Mutants of a nanobody against YtpR

The target was the putative tRNA-binding protein YtpR from Bacillota.

Target sequence: MLTEAFLQKIKELFQQNGLQDALDIDLTSKFAVGYVQSKDPHENADKLSVCQVDVGSETLQIVCGAPNVEAGQKVVVAKPGAVMPSGMKIKAAELRGVPSSGMICSAKELDLPNSPQEKGILVLDESYQTGSPFNI

Starting nanobody, numbered sequentially along the chain: QVQLVESGGGLVQAGGSLRLSCAASGIILRLFNVAWYRQDPGKQRALVARIDTDDSTDYDDSVKGRFTISRDNAKNTVHLQMNSLKPEDTAVYYCNAKFGYSIYQYWGQGTQVTVSS

A model of the two together, with the target as the first chain:
Amino acid sequence: MLTEAFLQKIKELFQQNGLQDALDIDLTSKFAVGYVQSKDPHENADKLSVCQVDVGSETLQIVCGAPNVEAGQKVVVAKPGAVMPSGMKIKAAELRGVPSSGMICSAKELDLPNSPQEKGILVLDESYQTGSPFNI
Amino acid sequence: QVQLVESGGGLVQAGGSLRLSCAASGIILRLFNVAWYRQDPGKQRALVARIDTDDSTDYDDSVKGRFTISRDNAKNTVHLQMNSLKPEDTAVYYCNAKFGYSIYQYWGQGTQVTVSS
């Protein structure tokens, strides 16, 4: 039987050795239902769009190259700090001077079982609530 | 700690074949769009072949019918089979892994291919 004192000691040992990221017991999902508020062409890159995506608590600017992204869609957003099933860690970044903070995901990138193999981002039914955690 | 490591380059006579390999660690390549690029001295990298996550492929016209890109997901590796090589194929070849429809990507360090006449 594990006691509170024992668990606290384990957490302290991990922190003292710089391993706090490895002991992430209470993970908050970095995947959320987003609403694409706007889509504009990327000024310096063909076939890329600069999207403003509402994730409930904030609006994120995300650069996306999917052929099917459009304003008004419900989507899955990997926020900065998300670790994708592929091992990719999502970080704030920029492309040719245009910031991008997060990723609008496809079913393939989320590695969802029995998912459609369609091109493009995953577009959710409108019943999904903007800002809700998306469980993967 | 993500690495893409190319191998299989070298010197070959015109008409010969080479098989390039791109082995990945720290990521699962089957979930990436993977491509081979070439770079000539003083020029920008140019797309040679691409394989998307649905395994659809695309090739530069100059290599179509001669080069084949393929995946080996069990070994976390992508290959470029280069047949009927020409001196014009001489270049440094780079592996690129691009994640979805995002701006995120990784590059290998490149492997030299030299085709003598």

All structures and outcomes here came from comparing computed predictions, and none was measured.

1. The first mutant carried F32L in CDR1, where the phenylalanine rested against target S86. Judged against the starting nanobody, the predicted effect on binding was an improvement, and this mutant became the parent. L32 kept S86 and also reached target M88. In CDR3, Y104 picked up target G102 and M103 and Y106 hydrogen-bonded to the backbone of target K89, although Y101 lost a backbone hydrogen bond to target E109. The smaller leucine probably let both loops settle more closely around M88.

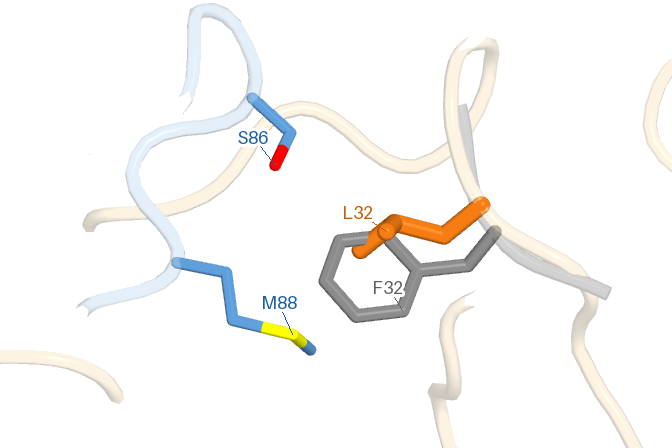
The F32L swap, with the old side chain in gray, the new one in orange and target S86 and M88 in blue. In every panel, a dashed line is a polar contact in that particular model; the description keeps to bonds found in a majority of the models.

2. Next came I27L+Y101D+Y104E. I27 had touched target G87, Y101 lay along target G65, A66, P67, S106 and G120, and Y104 covered target M88, I90, K91, G102 and M103. Engineered into the parent, the swaps loosened predicted binding and were dropped. L27 added M88, but D101 kept only G65 and E104 only I90, and both positions lost their hydrogen bonds to the target backbone. Short, charged carboxylates are likely poor substitutes for rings on this largely nonpolar surface, though no single swap could be blamed.

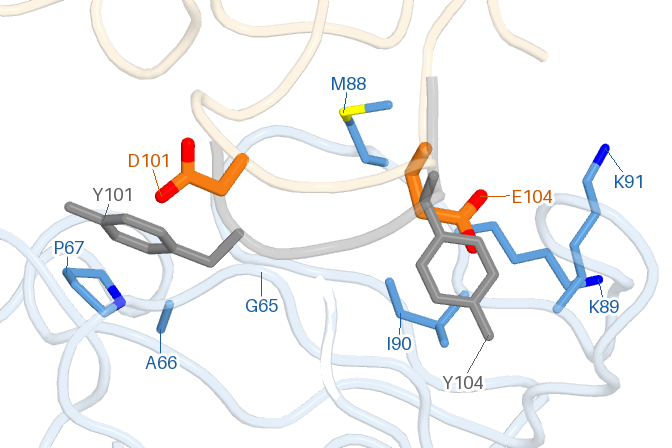
Y104E and Y101D, with target G65, A66, P67, M88, I90 and K91.

3. R30K+F99V+I103S altered the R30 salt bridge to target D111, the packing of F99 against target M84, M88, M103 and E109, and the seat of I103 among target V63, A93, E94, L95 and S100. The modelled complex appeared less stable than the parent's, so the parent stayed. K30 found no lasting partner, V99 lost M84, and S103 retained only L95. Putting a small polar residue in a hydrophobic seat and losing the salt bridge were both plausible costs, but their shares could not be separated.

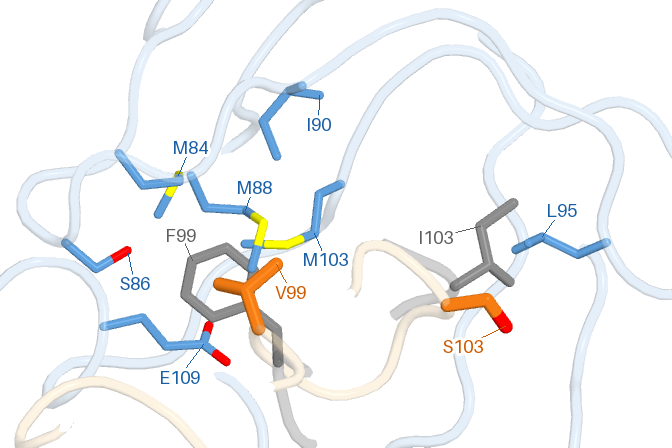
F99V and I103S, with target M84, M88, L95, M103 and E109.

4. G100K put a long, positive side chain on a CDR3 glycine that only grazed target E109. The predicted interface was plausibly as stable as before, and the swap was not kept. K100 likewise only brushed E109, forming no salt bridge, while Y104 lost target M88 and Y106 lost its hydrogen bond to target K89. Having an opposite charge nearby was apparently not enough to make a useful pair.

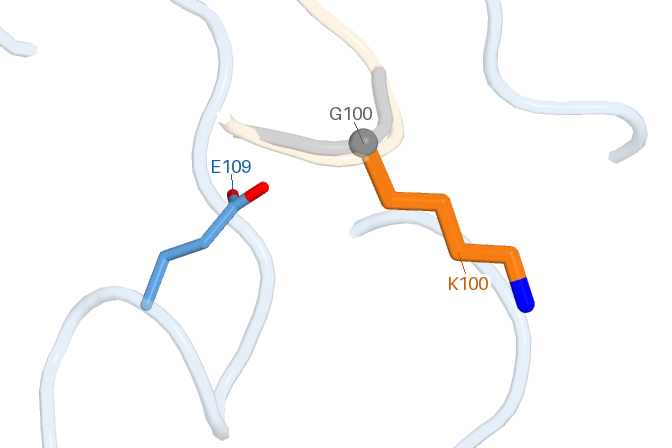
G100K beside target E109.

5. I27N+F99M changed the isoleucine on target G87 and the phenylalanine on target M84, M88, M103 and E109. With these swaps, the nanobody was predicted to grip the target better, and it became the parent. The pose shifted. M99 kept the three methionines, N27 made a backbone hydrogen bond to target K108, and binder D52 formed a salt bridge with target K47. Binder V2 took over from I28 in pairing with the backbone of target S86, and L31 left target P85 and S86. The gain may have come from the rearrangement as a whole, since neither swap was tested alone.

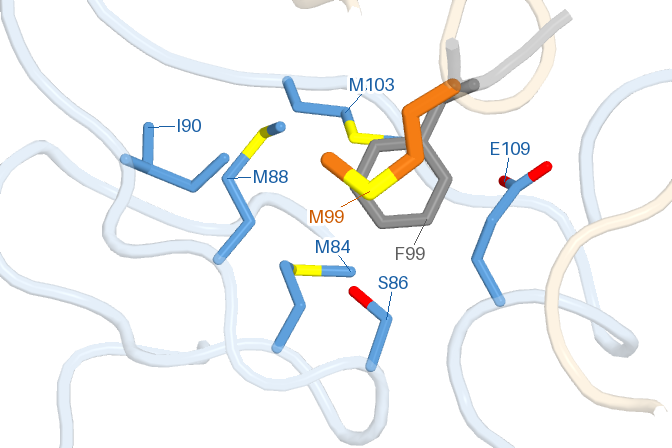
F99M, with target M84, M88, M103 and E109.

6. M99A trimmed the side chain lying against target M84, M88 and M103 to a methyl group. According to the prediction, this mutant bound far worse than the parent, and it was discarded. It could not be placed reliably on the target, so there were no new contacts to read. This parent's shifted pose seemed to depend on M99 reaching into the methionine cluster.

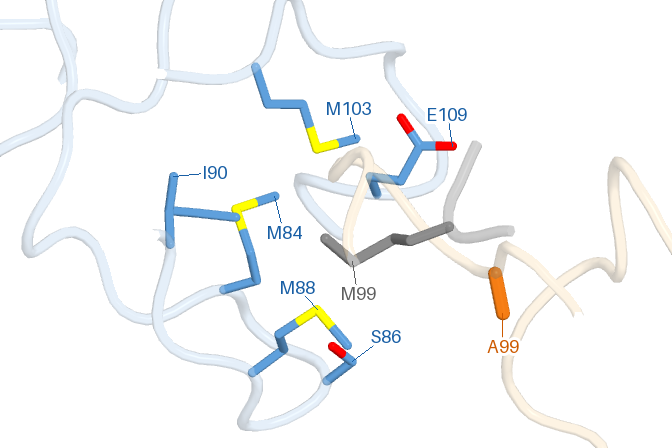
M99A laid onto the parent's pose, with target M84, M88 and M103.

7. D52N+Y104A neutralized the partner of target K47 and removed the tyrosine that covered target M88, I90, G102 and M103 and hydrogen-bonded to the K91 and G102 backbones. The computed effect on binding was a large reduction, and the parent was retained. Again no dependable pose emerged. Losing the tyrosine's broad footprint was a likely cause, but the missing salt bridge could have contributed too.

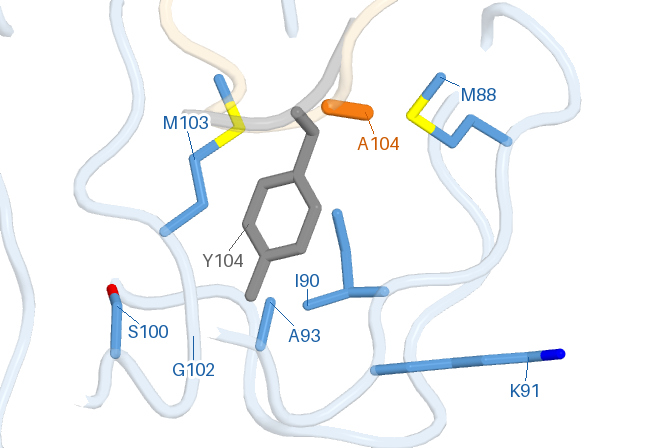
Y104A laid onto the parent's pose, with target M88, I90, K91, G102 and M103.

8. N27I+I28R+M99A restored isoleucine where N27 had bonded to target K108, replaced the I28 that leaned on target S86, and again shortened M99 on the target's methionine cluster. Built into the parent, the combination tightened predicted binding and was carried forward. The earlier contacts returned: I27 on target G87, R30 with target D111, and L31 on target P85 and S86, while those of V2 and D52 disappeared. R28 paired backbones with S86, hydrogen-bonded to the P85 backbone and formed its own salt bridge with D111. A99 still touched target M88 and M103. With CDR1 anchored this way, a long residue at 99 was presumably dispensable, which would explain why M99A fared so differently in two backgrounds.

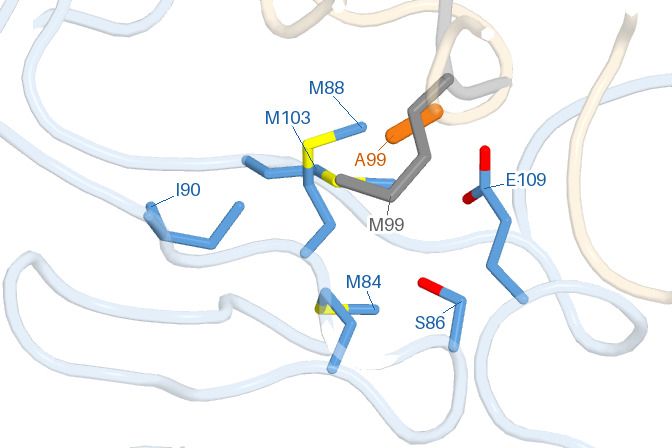
M99A, with target M84, S86, M88 and M103.

9. D54N removed a CDR2 charge that sat just within reach of target K108. The modelled complex appeared as stable as the parent's, and the swap was left behind. N54 made only glancing contact with target K108 and Q117, suggesting that this position was too peripheral for its charge to matter much.

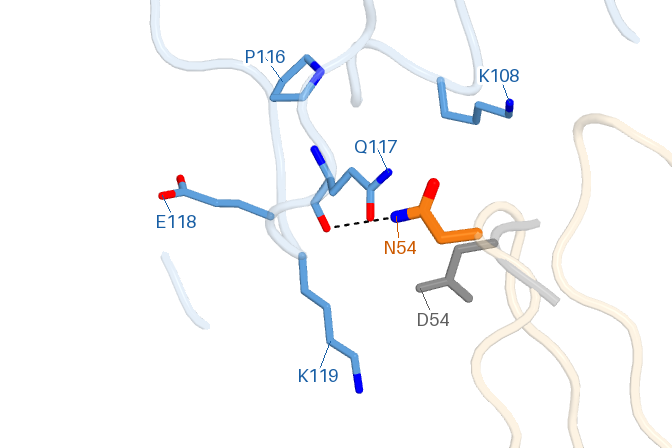
D54N, with target K108, Q117 and neighbouring residues.

10. L31A shortened the CDR1 leucine that lay across target P85, S86 and D111. The resulting interface was predicted to be far less stable, so L31 stayed. A31 merely skimmed target S86, K108 and E109, and binder R28 lost its salt bridge with D111. The leucine probably both filled space against this target loop and helped hold its neighbours in position.

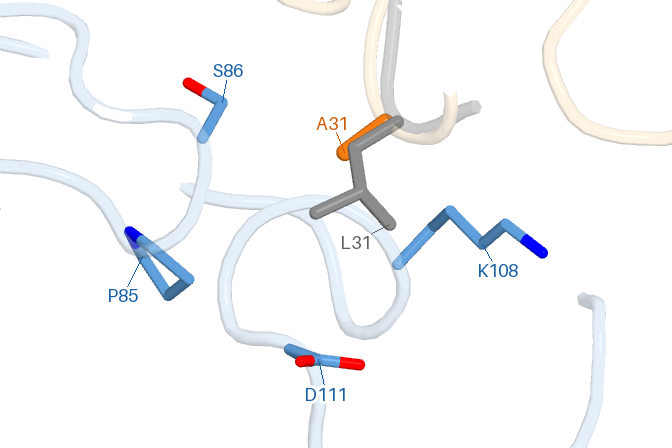
L31A, with target P85, S86, K108 and D111.

11. Y101V replaced the tyrosine that lay on target G65, A66, P67 and G120, pairing backbones with G65 and hydrogen-bonding to the G120 backbone. With valine there, the nanobody was expected to grip the target worse, and the swap was rejected. V101 preserved the G65 backbone bond but packed only against A66, and binder I103 lost target A93, E94 and S100. Valine seemed too short to span both target loops, and the effect apparently spread along CDR3.

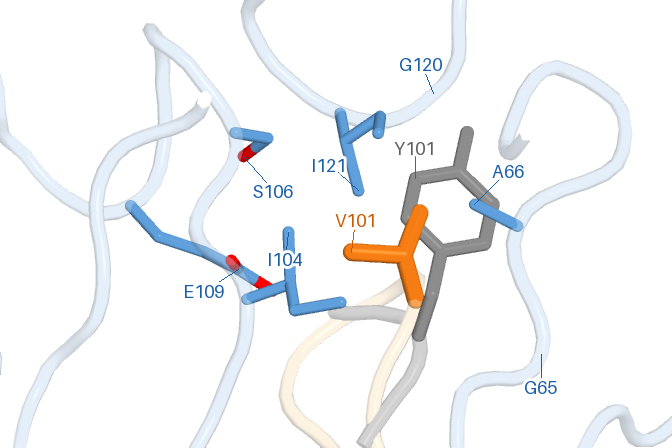
Y101V, with target G65, A66, S106 and G120.

12. G100A added a methyl group to the glycine whose backbone, in this parent, hydrogen-bonded to target E109. The prediction had this mutant binding better than the parent, which it replaced. A100 kept the same bond, and the new contacts arose in CDR1: I27 reached target S86 and L31 reached target K108, although R30 also came near that lysine's like charge. The local contacts did not explain the gain. A compact residue may have steadied the loop, a benefit the long lysine had not shown in an earlier parent.

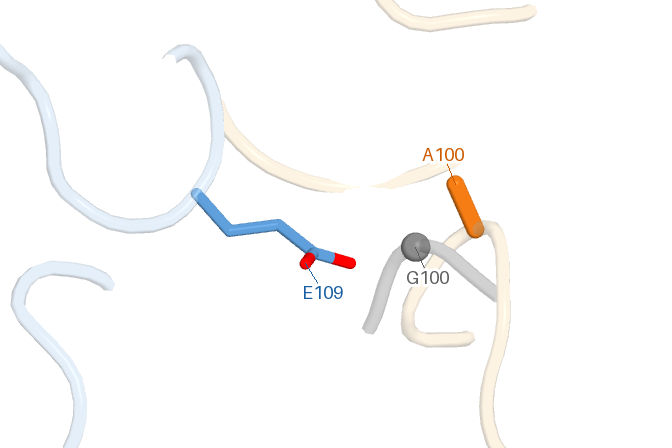
G100A beside target E109.

13. I27V took one carbon from the isoleucine touching target S86 and G87. Against the parent, the predicted effect on binding was neutral, and I27 remained. V27 held G87 but gave up S86, so that extra contact was probably worth little.

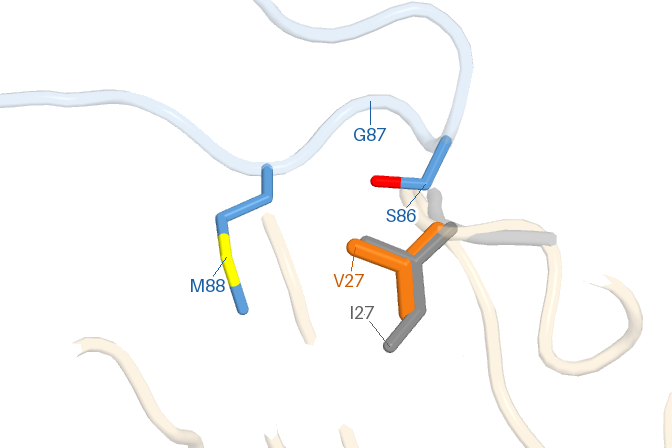
I27V, with target S86, G87 and M88.

14. A100P introduced proline where the alanine backbone hydrogen-bonded to target E109. Placed in the parent, it preserved predicted binding but was not adopted. P100, which has no amide hydrogen to donate, rested against E109 instead, and binder A99 lost target M103. Packing and rigidity may have offset the missing bond.

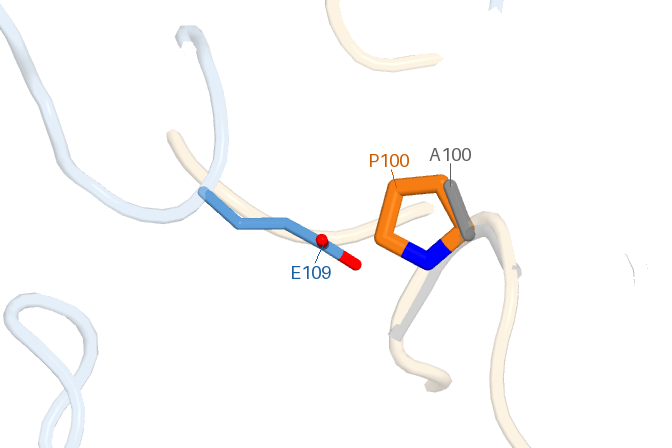
A100P beside target E109.

15. I27H+L32I changed the isoleucine on target S86 and G87 and the leucine on target S86 and M88. Carrying both, the modelled complex appeared less stable than the parent's, and neither was kept. H27 traded its packing for a hydrogen bond to the G87 backbone, while I32 lost M88 and scarcely reached S86. Branching nearer the backbone may have suited position 32 poorly, though the histidine could also have been responsible.

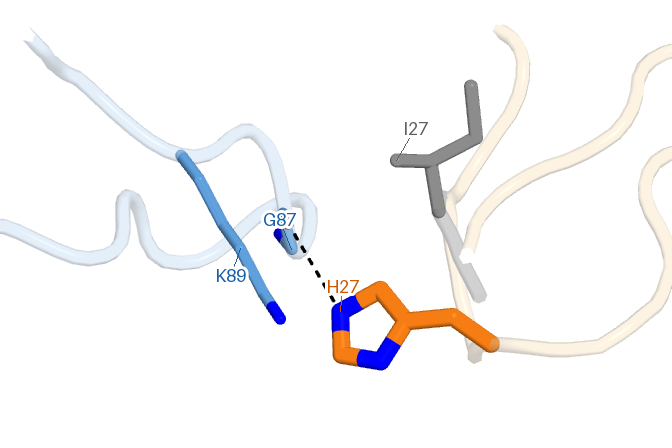
I27H, with the parent laid onto the mutant's pose, beside target G87 and K89.

The best design was mutant 12, which differed from the start by I28R+F32L+F99A+G100A. It was predicted to bind far better than the starting nanobody, and its interface was modelled with confidence.

Final sequence: QVQLVESGGGLVQAGGSLRLSCAASGIRLRLLNVAWYRQDPGKQRALVARIDTDDSTDYDDSVKGRFTISRDNAKNTVHLQMNSLKPEDTAVYYCNAKAAYSIYQYWGQGTQVTVSS

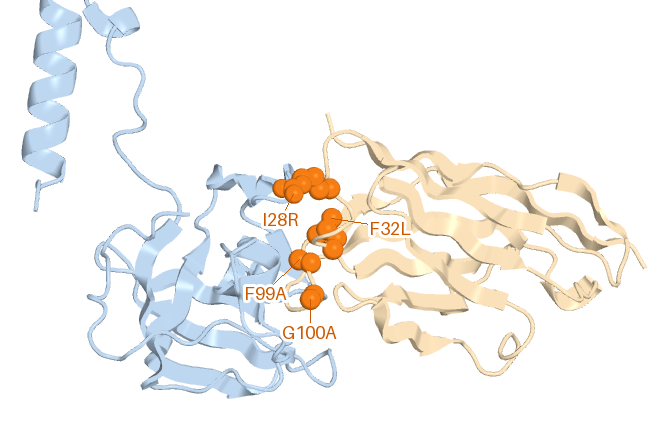
The final complex, with the target in pale blue, the nanobody in pale orange and the side chains that differ from the start as orange spheres.

Taken together, the predictions favored a binder whose CDR3 laid large, uncharged side chains on the target: Y101 across the G65 and G120 loops, I103 against V63 and L95, and Y104 and Y106 around M88. Tyrosine seemed well suited because it could both cover nonpolar surface and hydrogen-bond to exposed backbone. In CDR1, they favored leucines at 31 and 32 against the target stretch from P85 to M88, isoleucine or valine at 27, and arginines at 28 and 30. In the final model, R30 held the salt bridge to target D111, while R28 retained only its backbone pairing with target S86. Alanine or proline suited binder position 100, and alanine served at 99 only alongside the I27 and R28 swaps. The predictions argued against shortening L31 or Y101 and, less directly because those swaps came in groups, against acidic residues at 101 and 104 or small ones at 103 and 104.